Biochemist: The target is the ribosomal processing cysteine protease Prp from Entomoplasmatales: MIKVKVKHESELIIQVEISGHAESGPYGQDLVCAAVSGITFGALNALDIHFSKDIDLEVLENKVIIKNKNLENQSLQTMLEMLKIQLSTIQSQYKQFIEIMEVY

The starting binder is a nanobody: EVQLLESGGGEVQPGGSLRLSCAASGFTFSDYVLSWYRQAPGKQREWVSVILAKSIISYAESVKGRFTISRDNAKNTLYLQMSSLRAEDTAVYYCARSNTFLLFFRYDSWGQGTLVTVKP

Which site are we looking at?

Structural biologist: It spans a helical face of Prp bearing S37, F41, L44, N45 and D48, strand residues including I18, L57 and V59, and loops around H21, Y27 and E61. Numbering is sequential along each chain, not by an antibody scheme. All structures and binding outcomes here are computed, not measured.

Biochemist: The first trial makes S55R and S58L in the binder's CDR2, with F104L and R106M in CDR3. What do the original residues touch, and what happens?

Structural biologist: The start has no reliable pose, so their contacts are unknown. Predicted affinity decreases. The variant cannot be placed either, leaving no structural explanation, and the start remains the incumbent, our best design so far.

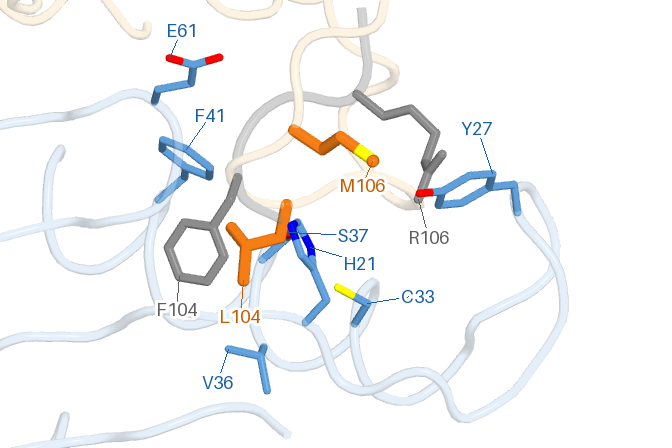
F104L and R106M near target H21, Y27 and F41, with old side chains gray, new ones orange and target residues blue. Only one of the repeated predictions is pictured each time, with dashes for its possible hydrogen bonds; the text counts only contacts that most of the models share.

Biochemist: What about I57T in CDR2, where the old contacts are also unknown?

Structural biologist: This is a better predicted binder and becomes the incumbent. A credible pose emerges, although T57 makes no consistent contact with Prp. The smaller, polar side chain may act indirectly, through the shape of CDR2.

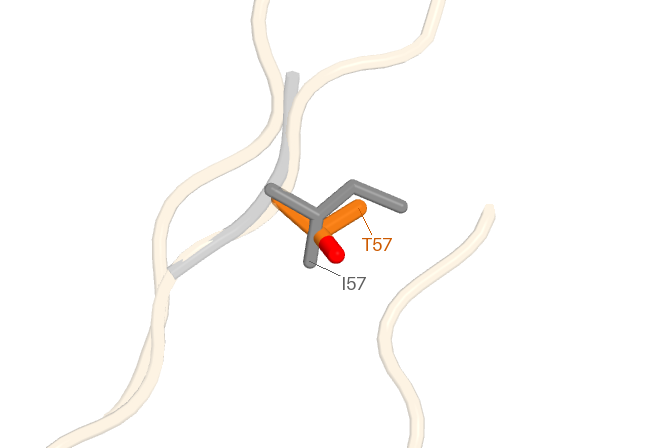
I57T, with no target residue close enough to draw.

Biochemist: Next come L52I, K54P and F101G together.

Structural biologist: Binder L52 rests against target L44, D48 and L57. K54 touches target D48 and hydrogen-bonds to it through the backbone, while F101 has no regular partner. Predicted affinity decreases, and the pose becomes uncertain. Proline lacks a backbone NH and might break that bond, but no swap is isolated.

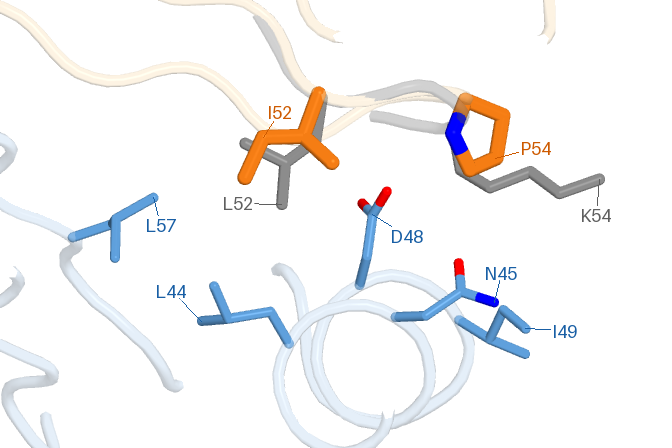
L52I and K54P near target L44, D48 and L57.

Biochemist: And L52F alone, replacing that leucine beside target L44, D48 and L57?

Structural biologist: It gives a poorer predicted binder with no dependable placement. A rigid aromatic ring may fit this spot less readily than leucine does.

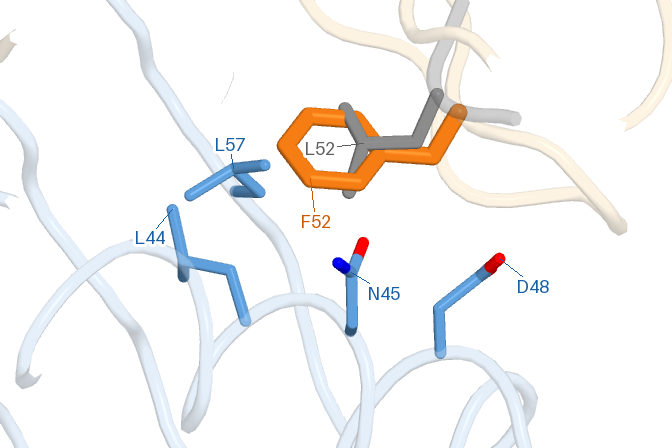
L52F near target L44, N45, D48 and L57.

Biochemist: What does I56R do?

Structural biologist: Binder I56 lies against target L47, D48, S52 and L57, with a backbone hydrogen bond to D48. With arginine, predicted affinity decreases and the pose is unresolved. Despite the nearby acid, this partly hydrophobic patch probably prefers a nonpolar side chain.

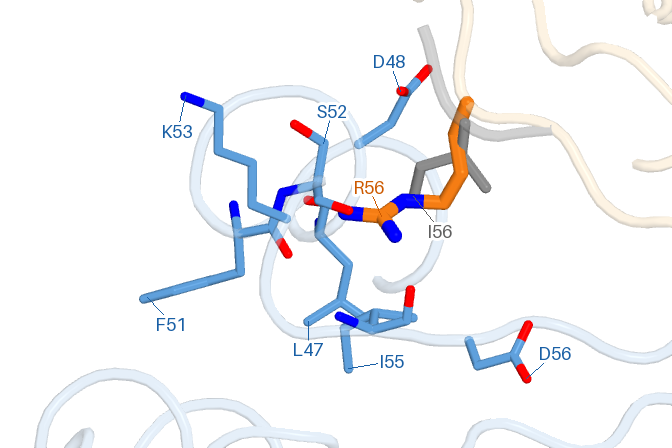
I56R near target L47, D48 and S52.

Biochemist: How about F104Q in CDR3?

Structural biologist: The phenylalanine leans on target I18 and S19. The variant is a poorer predicted binder and has no clear pose. Polar glutamine plausibly gives up useful hydrophobic contact.

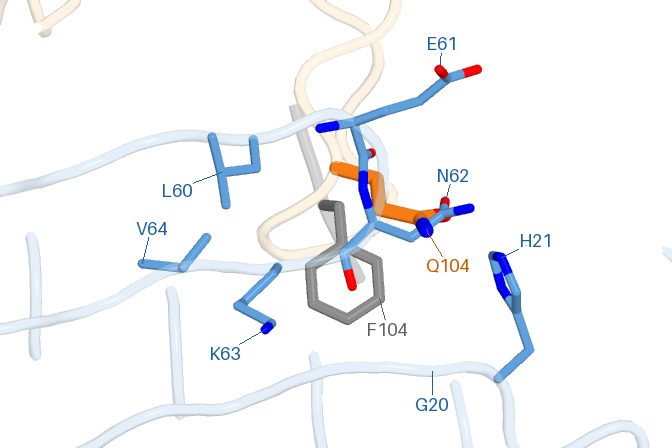
F104Q near target G20, H21 and N62.

Biochemist: Suppose F104M comes with S58F and R106Y.

Structural biologist: Besides those F104 contacts, binder S58 touches target L57 and hydrogen-bonds to its backbone, and R106 grazes target H21. Predicted affinity decreases sharply. There is no trustworthy pose, so crowding by the new rings is only a guess.

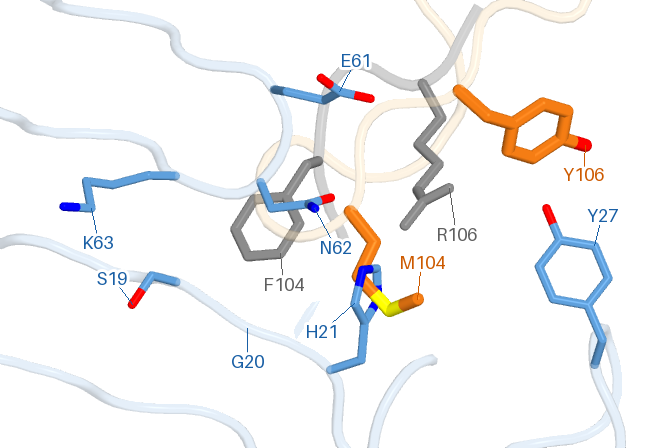
F104M and R106Y near target S19, H21 and Y27.

Biochemist: And S58I paired with L102G?

Structural biologist: S58 has that bond to target L57, while binder L102 only brushes target Y27 and S37. The pair makes a poorer predicted binder, with uncertain placement. Isoleucine adds bulk and glycine loosens the loop; either could matter. The incumbent still carries only I57T.

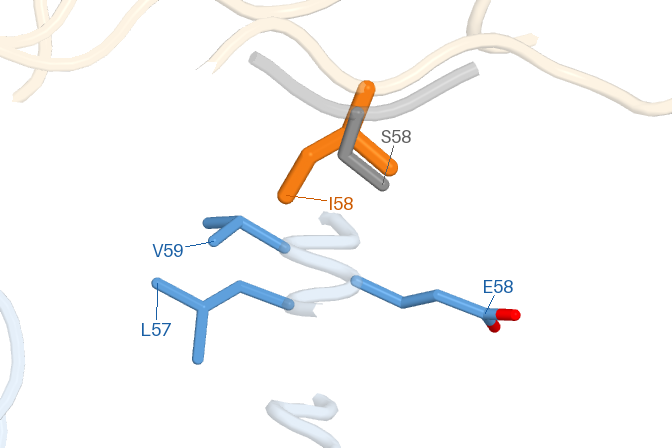
S58I near target L57, E58 and V59.

Biochemist: What if S58G simply removes the side chain that bonds to target L57?

Structural biologist: Predicted affinity increases, and the swap is kept. The pose shifts, with G58 just skimming target V59. Binder W47 now meets target E61, L52 moves from target D48 and L57 to F41, and K54 trades its bond to target D48 for contact with N45. Glycine may give the nanobody room to settle differently, which fits the losses in trials with larger residues here.

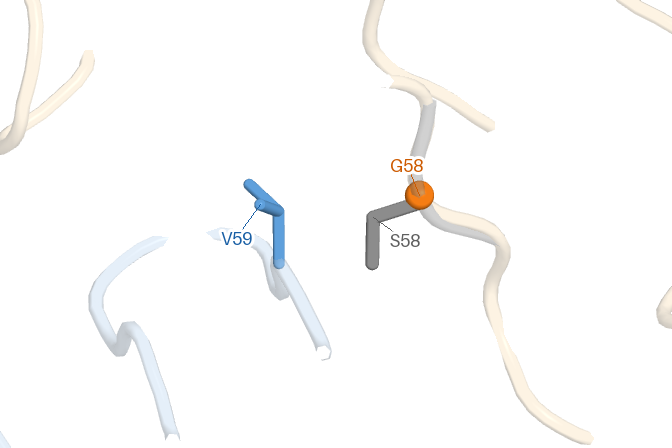
S58G beside target V59.

Biochemist: Then T100Y, in CDR3?

Structural biologist: T100 has no lasting contact with Prp, and predicted affinity is essentially unchanged by the swap. The tyrosine scarcely reaches target S37, apparently adding little interface. It is not kept.

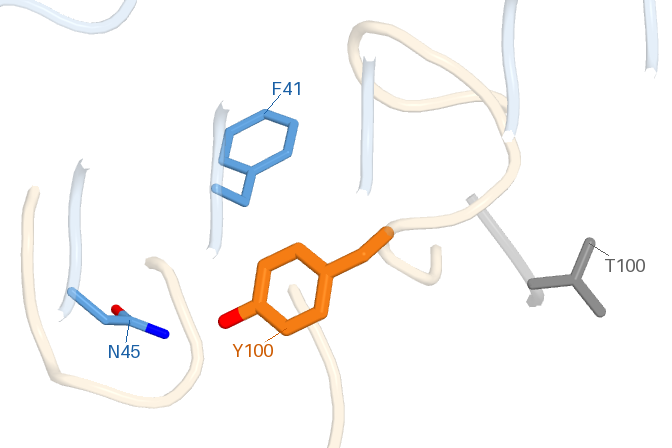
T100Y near target F41 and N45.

Biochemist: How does L52F fare in the shifted pose?

Structural biologist: Leucine now sits on target F41, and phenylalanine again makes a poorer predicted binder. The ring reaches target F41, L44 and V59, and binder S55 gains hydrogen bonds to target D48. However, binder K54, L103 and F104 lose contact with target N45, I18 and H21, respectively. A local gain seems to disturb the wider fit.

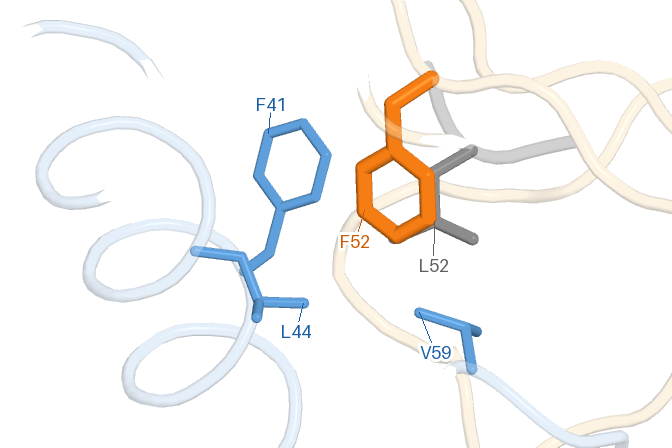
L52F among target F41, L44 and V59.

Biochemist: What happens with L103A?

Structural biologist: Binder L103 nestles among target I18, T40, F41 and V64, its backbone hydrogen-bonded to S37. Predicted affinity stays about level, so the incumbent stands. Alanine only grazes S37, and binder F104 leaves target G20 and H21. The contacts do not explain why losing so much costs so little.

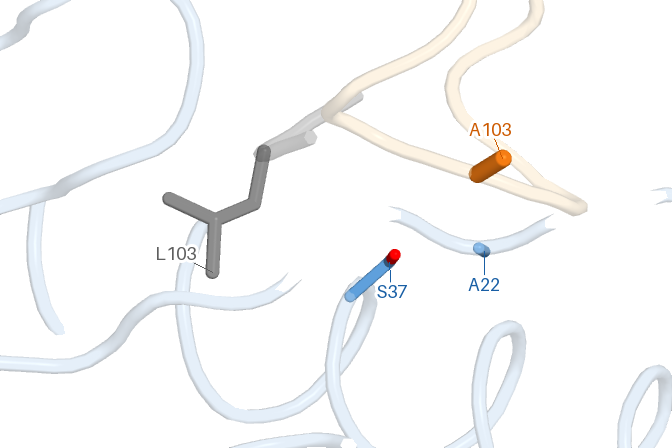
L103A near target A22 and S37.

Biochemist: And F101D, which introduces a charge?

Structural biologist: F101 makes only glancing contact with target S37. The variant is neither a better nor a poorer predicted binder, and is set aside. Aspartate finds no stable partner, and binder L103 loses target I18. The ring at 101 seems dispensable.

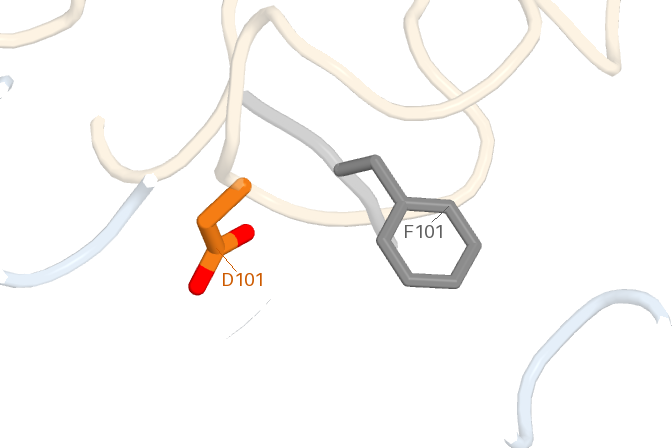
F101D, with no target residue near enough to show.

Biochemist: Now F29L in CDR1 is combined with T100Y, F101D and L102G.

Structural biologist: Binder F29 and T100 have no consistent contacts, F101 brushes target S37, and the L102 backbone hydrogen-bonds to that serine. Predicted affinity increases, and all four swaps enter the incumbent. Y100 lies against target F41, D101 lightly touches target Y27 and C33, and G102 retains the backbone bond. L29 stays off the interface, and binder L103 loses target T40. Glycine's flexibility might let the tyrosine reach its aromatic partner. No single swap earns the credit, but those that do nothing alone can belong to a better combination.

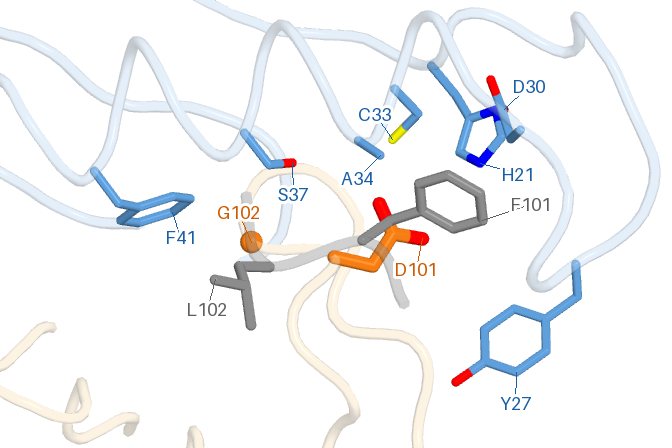
F101D and L102G near target Y27, C33 and S37.

Biochemist: What about K54R, F104L and F105L?

Structural biologist: The old residues contact target N45, G20 and V59, respectively. The result is a better predicted binder, and all three carry forward. R54 stays on target N45, L104 meets target H21, and L105 touches target E61 with a backbone-to-backbone hydrogen bond. Binder L52 and Y100 reach target V59, and Y100 bonds to the backbone of target L60. Binder L103 loses target V36, and R106 loses a salt bridge to target D30. Smaller hydrophobic side chains may let the backbones approach, though the swaps' effects cannot be separated.

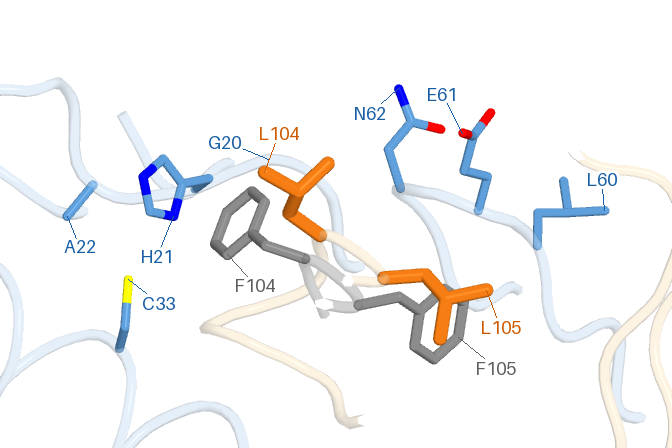
F104L and F105L near target G20, H21 and E61.

Biochemist: L103A appears again, this time with Y107V.

Structural biologist: Here L103 contacts target I18, S19, F41, K63 and V64 and shares a backbone hydrogen bond with G20. Binder Y107 has no steady partner. Predicted affinity increases, giving a new incumbent. A103 keeps target I18, S19 and the G20 bond, and adds a backbone bond to target K63; V107 remains unengaged. Binder I56 gains target L57 and V59, and L104 gains target N62, while Y100 leaves V59. The binder's E61 also moves away from the like-charged target E58. Alanine may permit closer backbone pairing, but it is neutral in the earlier trial, so the remodelled loop or Y107V could be decisive.

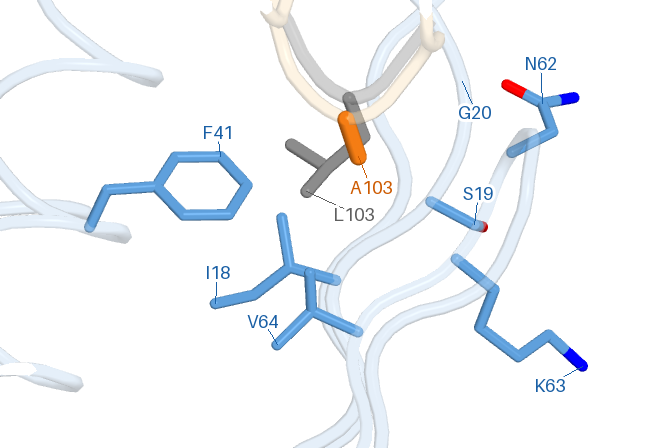
L103A near target I18, S19, G20 and K63.

Biochemist: What follows from R54K, G102L and A103P?

Structural biologist: R54 rests on target N45 and I49, G102 bonds to target S37, and A103 pairs with the target backbone at G20 and K63. This is a much poorer predicted binder. K54 merely grazes target D48, while L102 keeps its bond and adds contacts with target T40, F41 and V64. P103 touches target S19, G20 and H21 but loses the backbone pairing, and binder Y100 loses its bond to target L60. Proline's missing NH is a plausible cause, though not an isolated one.

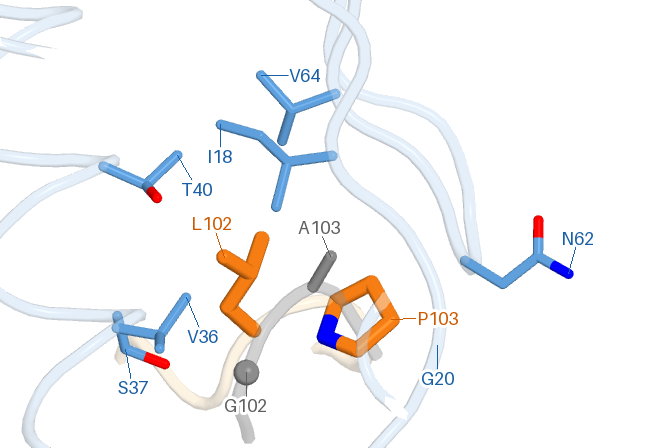
A103P and G102L near target G20, S37, T40 and V64.

Biochemist: And I56Y, D101Y, A103F and R106I?

Structural biologist: I56 covers target L44, D48, L57 and V59. D101 touches target Y27 and C33, near the like-charged D30. A103 has its backbone pairing, and R106 lies on target Y27. Predicted affinity decreases steeply. Yet Y56 hydrogen-bonds to target L44 and N45, Y101 bonds to target G25 and D30, F103 reaches target V36, T40, F41 and V64, and I106 retains Y27. Meanwhile, the backbone bonds from 103 to target K63 and from Y100 to target S37 vanish, and binder V50 and L104 lose target V59 and H21. The rings may gain their contacts by displacing the loops.

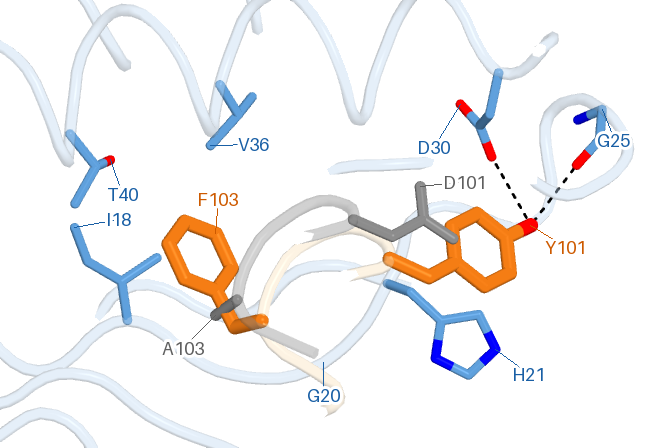
A103F and D101Y near target I18, G25, D30 and V36.

Biochemist: What about L52W, G58I, L104K and R106K?

Structural biologist: L52 sits against target F41 and V59, and G58 skims V59. L104 contacts target H21 and N62, and R106 contacts target Y27. The variant is a far poorer predicted binder, with no reliable pose. Bulk at 52 and 58 and polarity at 104 all echo earlier losses, but any of the swaps could contribute.

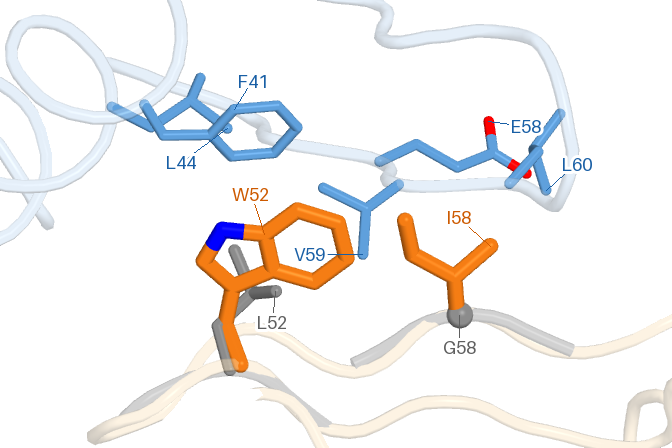
L52W and G58I near target F41, L44 and V59.

Biochemist: Which design comes out best overall?

Structural biologist: The incumbent carrying F29L, K54R, I57T, S58G, T100Y, F101D, L102G, L103A, F104L, F105L and Y107V. It is a far better predicted binder than the start, with a confidently modelled interface: EVQLLESGGGEVQPGGSLRLSCAASGFTLSDYVLSWYRQAPGKQREWVSVILARSITGYAESVKGRFTISRDNAKNTLYLQMSSLRAEDTAVYYCARSNYDGALLRVDSWGQGTLVTVKP

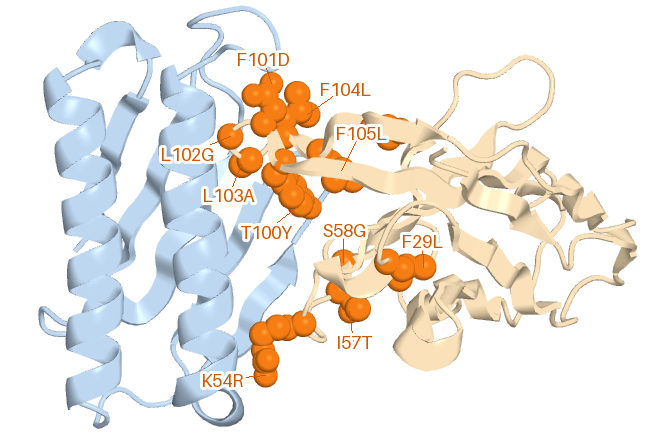
The final complex, with the target pale blue, the binder pale orange and side chains that differ from the start as orange spheres.

Biochemist: So what does this target want from a binder?

Structural biologist: The predictions favor aliphatic side chains in CDR2, where V50, L52 and I56 together cover target F41, L44, L57 and V59, with threonine at 57 and glycine at 58. Around them, binder R54 meets target N45 and I49, framework W47 rests on target L60 and E61, and framework K64 forms a salt bridge with target E58.

In CDR3, they favor backbone hydrogen bonding: Y100 and G102 to target S37, A103 to target G20 and K63, and L105 to target E61. That arrangement comes with small residues at 102 and 103, leucines at 104 and 105, and a tyrosine at 100 that reaches target F41 and L60. Binder D101, R106 and D108 gather around target Y27.

Single swaps argue against phenylalanine at 52, arginine at 56 and glutamine at 104. Combined swaps warn, less directly, against bulk at 58 and proline or an aromatic ring at 103. Extra side-chain contact is not expected to help when it comes at the cost of the backbone pairing.